The target is a winged helix DNA-binding protein from Streptomyces.

Target sequence: MPGGPTSPQLAVLALLAVEQPLDQQTIGERGGFDKSTCGYLIDRMDRAGLIHAAVDPANRRRKLVHLTPEGRSTLDETLPVTRQVEDTMTASLTQSERTELNRLLAKMLTLQGAGSAP

Starting binder: DLYIFFKIIFLMARSDDKEILFMIYQLLRDLIEKAIEEAEKKGDKEEVKALKLLLHWVAEFYEFVVSSRGDDDDDDEDDEDEEDEEEEEDD

A model of the two together, with the target as the first chain:
């Protein structure tokens, strides 16, 4: 898609859609990006208006990242296809099994309680 | 809530073991290819096109993650050392 997000950018948008703000270190840890790559991604996405990033004055190593309405819209353009893949991935599962899989994956990622992680 | 698909993507990306990372990538690839087959059976050409794009994005993300950790070891130890690299007075 012309002007669409790259794969790493899509991953960042997806993380923020579930929980924001996130600091840059947490984004890197959850997305599997090394520190410099994550910084580059965040800077580019901020300049593109997909996110808003601001340094925490009390902790200069902490950059807090918010999803913008434009970033949310960009993510939403890709979600129908992503949902189709998820539906195929879980087609043999009952709804109860889908709920349990979702919970177990979140537990492995420490994302229990969507957006409530300490 | 984060889609199951993305949760698996992030589990792949967070794995320090290249063999496990590759196995999770293979799982995702196989699942997307299965979704493509189902879309083809329905004759939904737009869904097939979109799924093939997603397959490309997953492969691109896998390569990105591998490339960022391709040296196995620390590529630049300075990234995490927290060295006080204040400017040196050269005068």
């Amino acid at each position: 898609m012309p002007g669409g997000p790259t794969s790493p950018q899509l991953a960042v948008l997806a993380l923020l859609a579930v929980e924001q703000p996130l600091d840059q270190q947490t984004i890197g840890e959850r997305g599997g990006f090394d520190k410099s790559t994550c910084g580059y991604l965040i800077d580019r996405m901020d300049r593109a208006g997909l996110i808003h990033a601001a340094v925490d004055p009390a902790n200069r190593r902490r950059k807090l990242v918010h999803l913008t309405p434009e970033g949310r819209s960009t993510l939403d353009e890709t979600l129908p296809v992503t949902r189709q893949v998820e539906d195929t991935m879980t087609a043999s599962l009952t709804q109860s099994e889908r709920t349990e899989l979702n919970r177990l994956l979140a537990k492995m990622l420490t994302l229990q309680g969507a957006g409530s992680a300490p | 809530d984060l889609y199951i698909f993305f949760k698996i993507i992030f589990l792949m990306a967070r794995s320090d073991d290249k063999e496990i990372l590759f196995m999770i990538y293979q799982l995702l690839r196989d699942l997307i290819e299965k979704a493509i087959e189902e879309a083809e059976k329905k004759g939904d050409k737009e869904e097939v096109k979109a799924l093939k794009l997603l397959l490309h994005w997953v492969a691109e993300f896998y390569e990105f993650v591998v490339s960022s950790r391709g040296d196995d070891d620390d590529d630049d130890e300075d990234d995490e050392d927290e060295e006080d690299e204040e400017e040196e007075e050269d005068d």

Every structure and binding effect you will meet here is a prediction, and none is a measurement.

We begin in the binder's first helix, with A to L at position 13 and R to A at position 14. This variant is predicted to bind the target worse. A13 only grazes target G31 and G32, while R14 rests against target R30 and L109 and hydrogen-bonds to the L109 backbone. Alanine cannot make that bond, but the mutant has no reliable placement, so we cannot separate the two effects.

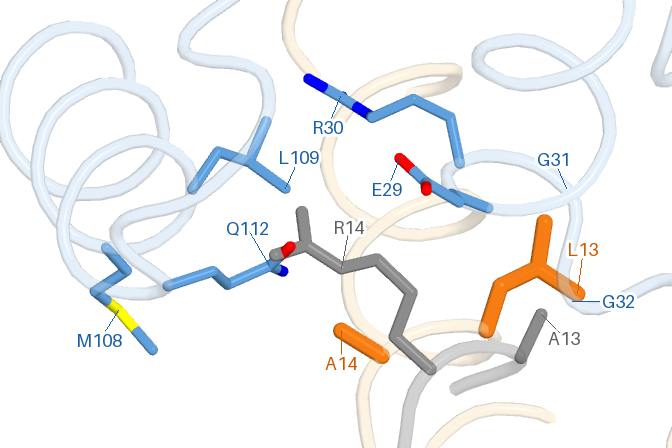
A to L at position 13 and R to A at position 14 near target R30, G31 and L109, with old side chains gray, new ones orange and target residues blue. Here and below, any dashes link polar atoms that lie close in one sampled model; the text follows the consensus of the predictions, so the two can differ.

Now take E to M at position 60 with F to Y at position 64, in the third helix. The predicted effect on binding is unfavorable. E60 hydrogen-bonds to target S7, and F64 lies against target P8, F33 and T37. Methionine is a poor hydrogen-bond partner, and tyrosine brings a hydroxyl into a fairly nonpolar spot. Either could matter, since the mutant's position is too uncertain to inspect.

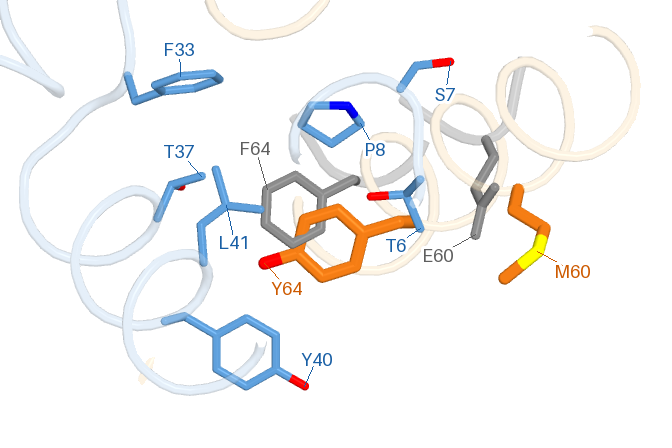
E to M at position 60 and F to Y at position 64, near target S7, P8, F33 and T37.

In this model, L to A at position 51, also in the third helix, appears to leave the binder better at binding. The leucine brushes target V81, Q84 and V85, and the alanine only V81. Elsewhere, binder L31 reaches target V85 and binder R14 bonds to the target's M108 backbone, though some contacts lapse. Perhaps the smaller side chain lets the helices settle more comfortably. This mutant becomes the parent sequence.

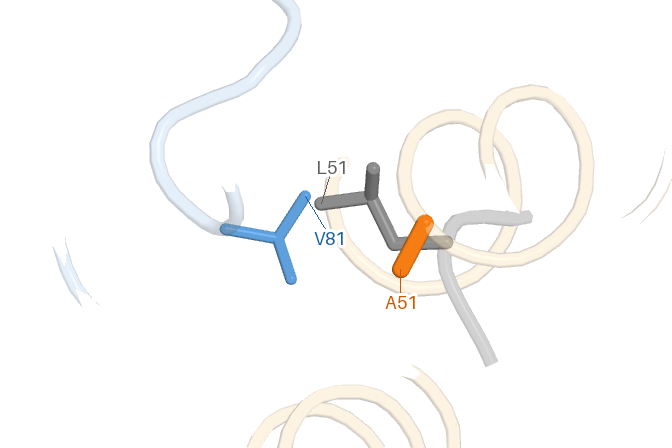
L to A at position 51 beside target V81, with the old binder superimposed on the new pose.

F to K at position 6, in the first helix, gives a large loss in predicted affinity. F6 sits against target A14, L75 and T82, a mostly nonpolar patch, and the mutant cannot be placed with confidence. The likely trouble is losing a broad hydrophobic ring and putting a charge where nothing compensates for it.

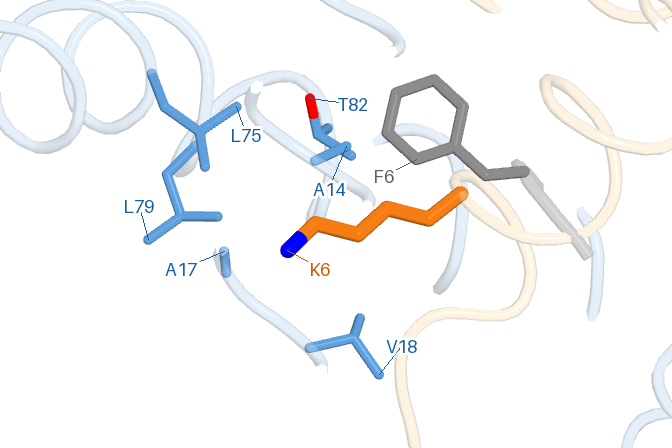
F to K at position 6, among target A14, L75, L79 and T82.

With I to M at position 4 and F to L at position 6, we have a far weaker predicted binder than the parent sequence. I4 nestles against target L101, N102 and L105, its backbone bonded to target E86, while F6 covers its nonpolar patch. No dependable complex emerges. Both replacements are hydrophobic, so shape probably matters here too, though we cannot apportion the loss.

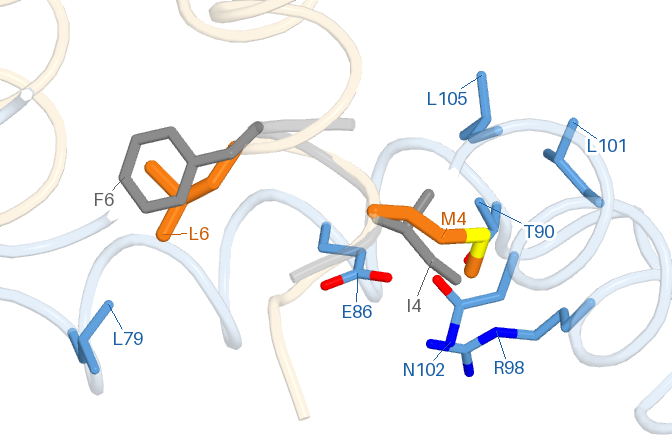
I to M at position 4 and F to L at position 6, with target L79, E86, L101, N102 and L105.

The variant with K to Y at position 7 is expected to bind worse. This first-helix lysine runs along target V18, L105, A106, L109 and L111 and hydrogen-bonds to target N102. Tyrosine keeps most of those neighbors but loses L111 and the bond. A rigid ring seems a poor substitute for a flexible chain with a charged tip.

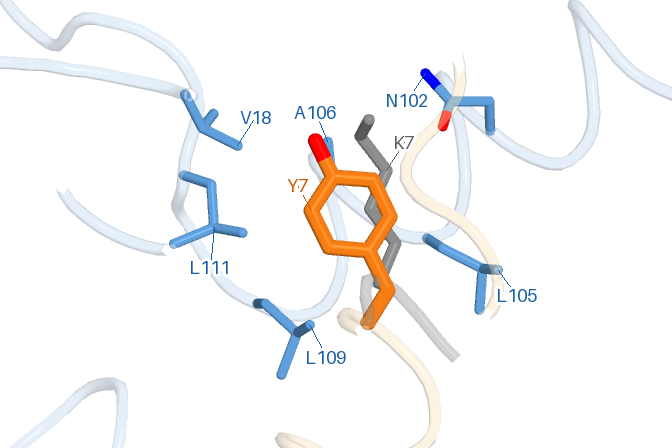
K to Y at position 7, with target V18, N102, L105 and L109.

For L to M at position 2, in the binder's opening loop, the computed effect is unfavorable. Leucine has only glancing contact with target E86, R98 and N102. Methionine lies against target V18 instead, and binder Y3 picks up target L79 and R83. These added contacts do not explain the loss.

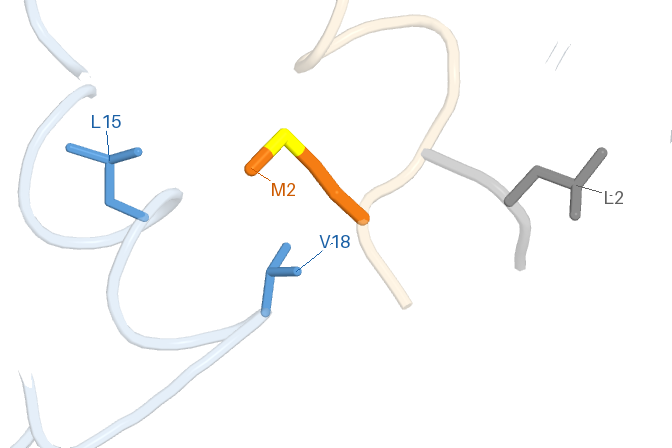
L to M at position 2 near target L15 and V18, with the old binder overlaid on the new pose.

In the model, K to Q at position 7 leaves the binder worse at binding. Glutamine preserves the hydrogen bond to target N102 and still meets L105 and L109, but gives up V18, A106 and L111. Binder R14 also loses its bond to target M108. So the N102 bond alone seems insufficient, and lysine's length or charge may count.

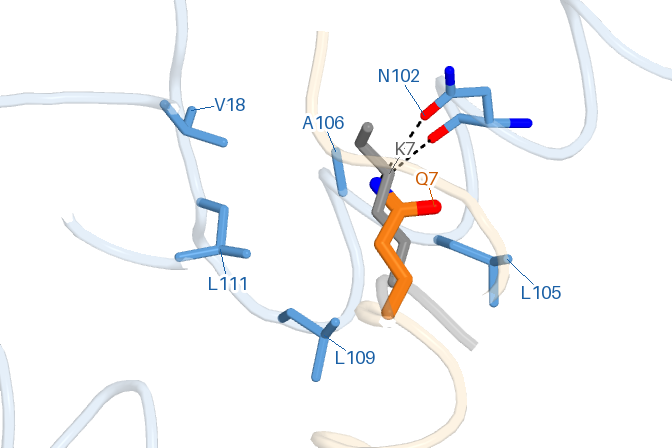
K to Q at position 7, with target V18, N102, L105, A106 and L111.

K to A at position 49, in the third helix, brings a loss in computed affinity. Lysine reaches G3, near the start of the target chain, whereas alanine holds no lasting contact. That small touch may be useful, or the charge may help the binder itself. We cannot tell which.

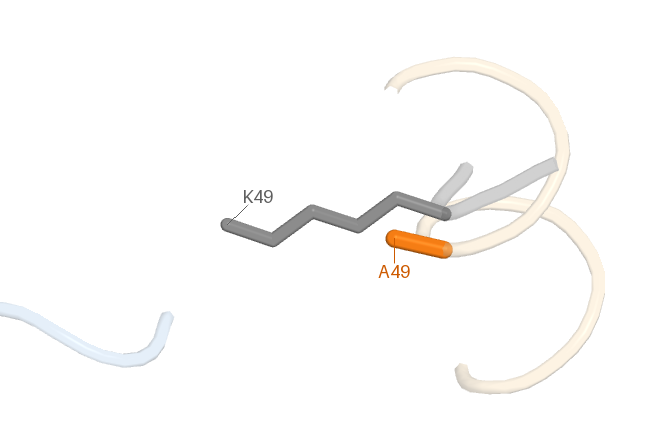
K to A at position 49, with the old binder superimposed on the new pose and no target residue near enough to draw.

Pair F to Y at position 10 with E to Y at position 46, and the mutant is a weaker predicted binder than the parent sequence. In the first helix, F10 leans on target A14, L15 and V18. Y10 keeps L15, trades the others for A11, G31 and L109, and bonds to the A11 backbone. Position 46, in the third helix, makes no consistent contact either way. The new bond may not repay burying a hydroxyl, but Y46 could also contribute.

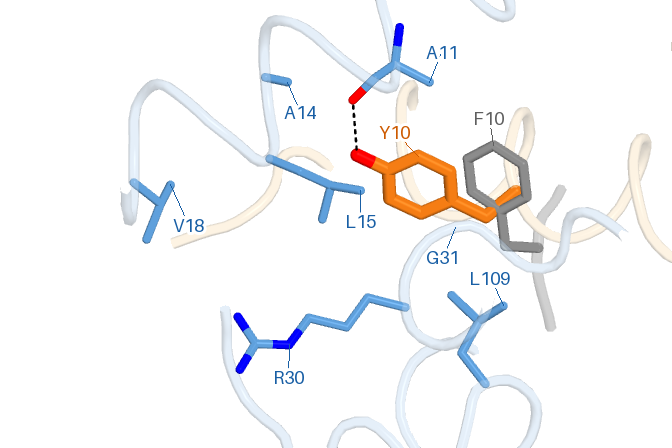
F to Y at position 10, with target A11, A14, L15, V18, G31 and L109.

The variant with F to T at position 64 is predicted to bind about as well. In the current parent sequence, F64 touches just target G32, and threonine does likewise. The ring therefore looks dispensable in this arrangement. We keep the parent sequence.

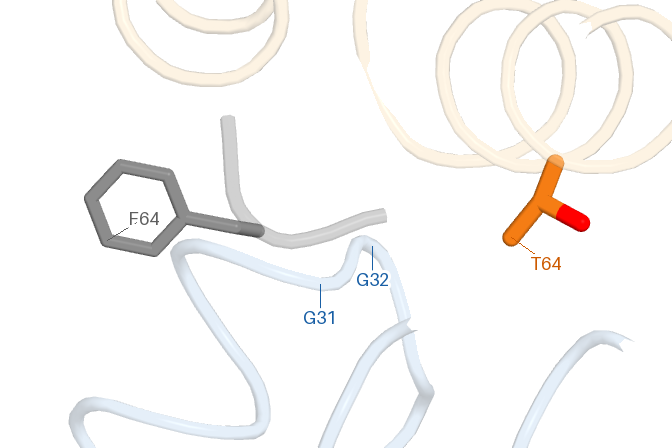
F to T at position 64 beside target G31 and G32, with the old binder overlaid on the new pose.

The modelled effect of K to H at position 7 is unfavorable. Histidine bonds to target N102 and meets L105, A106 and L109, but loses V18 and L111, and the binder moves on the target. Tyrosine, glutamine and histidine all forfeit L111 and lysine's dependable positive charge, which suggests that reach, charge or both matter.

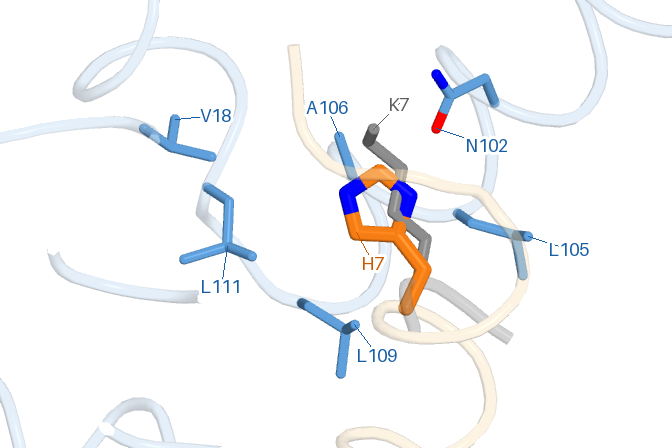
K to H at position 7, with target V18, N102, L105, L109 and L111.

In this model, I to M at position 4 with K to A at position 49 appears to leave the binder worse at binding. M4 keeps isoleucine's contacts and adds target M89 and T90, while A49 lets go of target G3. The binder repositions, and its R14 and L31 lose target M108 and V85, respectively. The alanine is already unfavorable alone, so methionine's own effect stays unclear.

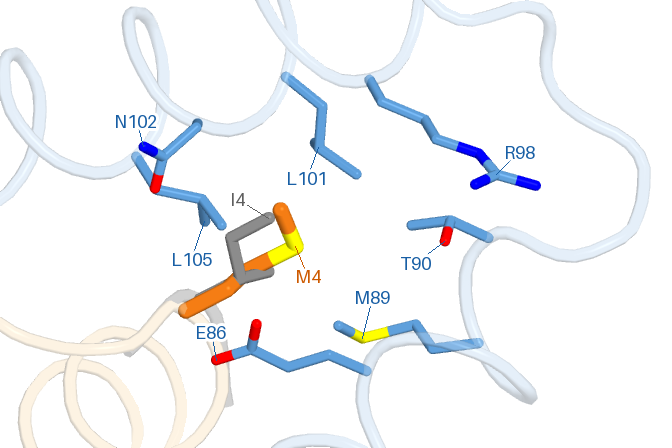
I to M at position 4, among target E86, M89, T90, L101 and L105.

F to H at position 61, in the third helix, gives a gain in predicted affinity. Either ring only skims target R30, but binder W57 now reaches target A14. A smaller, more polar ring may suit this lightly engaged position and let the tryptophan settle, although the contacts offer little proof. We carry H61 forward in the parent sequence.

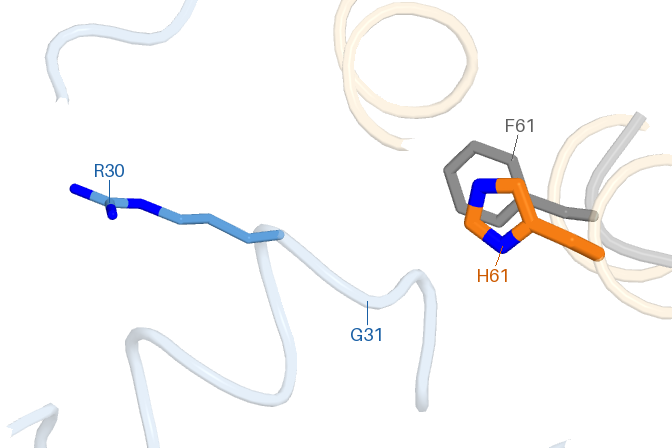
F to H at position 61, near target R30 and G31.

With A to K at position 13 and A to K at position 51, the mutant is a far weaker predicted binder than the parent sequence. A13 has no regular target partner, A51 rests on target V81, and the mutant finds no trustworthy placement. A long, charged side chain could crowd position 51, where shrinking leucine helps, but we cannot exclude K13 as the cause.

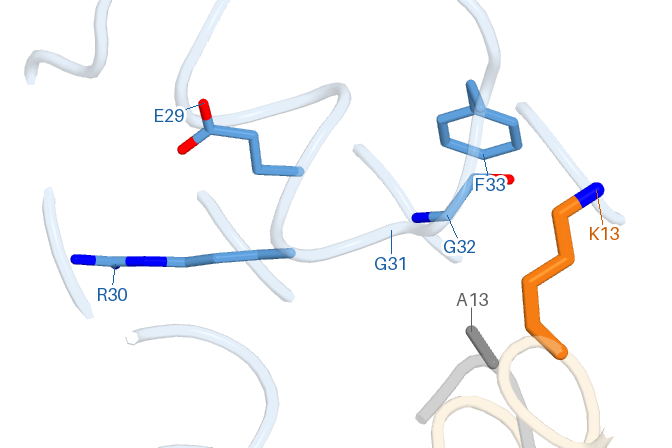
A to K at position 13, near target E29, R30, G31, G32 and F33.

The variant with F to M at position 64 and S to Q at position 68 is expected to bind better. In the third helix, M64 keeps the contact with target G32. S68 has no stable partner, but the longer glutamine hydrogen-bonds to the G32 backbone, while binder R14 loses its bond to target L109. The new bond is a plausible benefit, though neither substitution is tested alone. Both join the parent sequence.

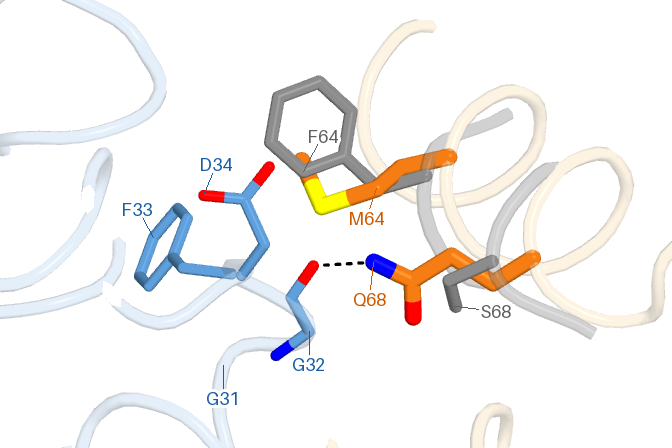
F to M at position 64 and S to Q at position 68, beside target G31, G32, F33 and D34.

For E to L at position 47, in the third helix, the predicted effect is strongly unfavorable. Glutamate lies against target V81, whereas leucine meets Q84 and V85, and the whole binder is displaced. Binder F5 loses target T82 and V85, and binder I4 loses its packing against target E86. A new hydrophobic contact seems to pull the binder away from a better fit.

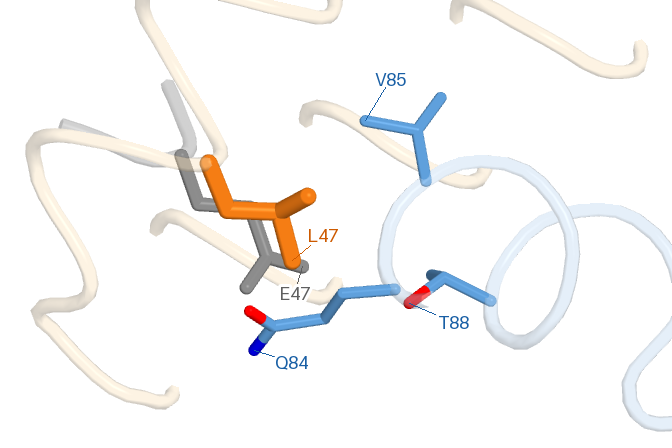
E to L at position 47 near target Q84, V85 and T88, with the old binder superimposed on the new pose.

The best design overall therefore carries L to A at position 51, F to H at position 61, F to M at position 64 and S to Q at position 68. It is predicted to bind far better than the starting binder, with a confidently modelled interface.

Final binder: DLYIFFKIIFLMARSDDKEILFMIYQLLRDLIEKAIEEAEKKGDKEEVKAAKLLLHWVAEHYEMVVSQRGDDDDDDEDDEDEEDEEEEEDD

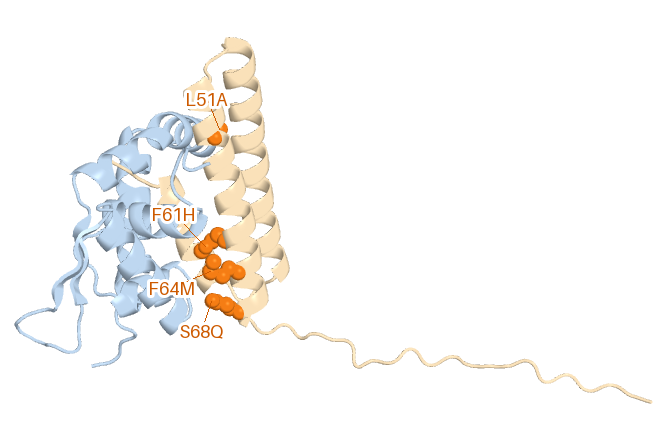
The whole final complex, with the target pale blue, the binder pale orange and side chains that differ from the start as orange spheres.

So what does this target want? The predictions favor a hydrophobic face on the binder's first helix: I4 against target L101 and L105, F5 against T82 and V85, F6 against A14 and L75, and F10 against A11 and L15. Binder I8, L11, L31, L54 and W57 extend that surface, though none is varied here. Around it, polar groups supply hydrogen bonds: the backbone of binder I4 and F5 to target E86, K7 to N102, R14 to the M108 backbone, E60 to S7, and Q68 to the G32 backbone.

The predictions also favor keeping L2, the long lysines at positions 7 and 49, and E47 in the binder, with a small side chain at 51 and histidine at 61, while 64 needs no ring. They argue against a charge at position 6, a ring or glutamine at 7, and leucine at 47. And they caution against judging a substitution by the contacts it adds, because the fit of the whole binder appears to matter more.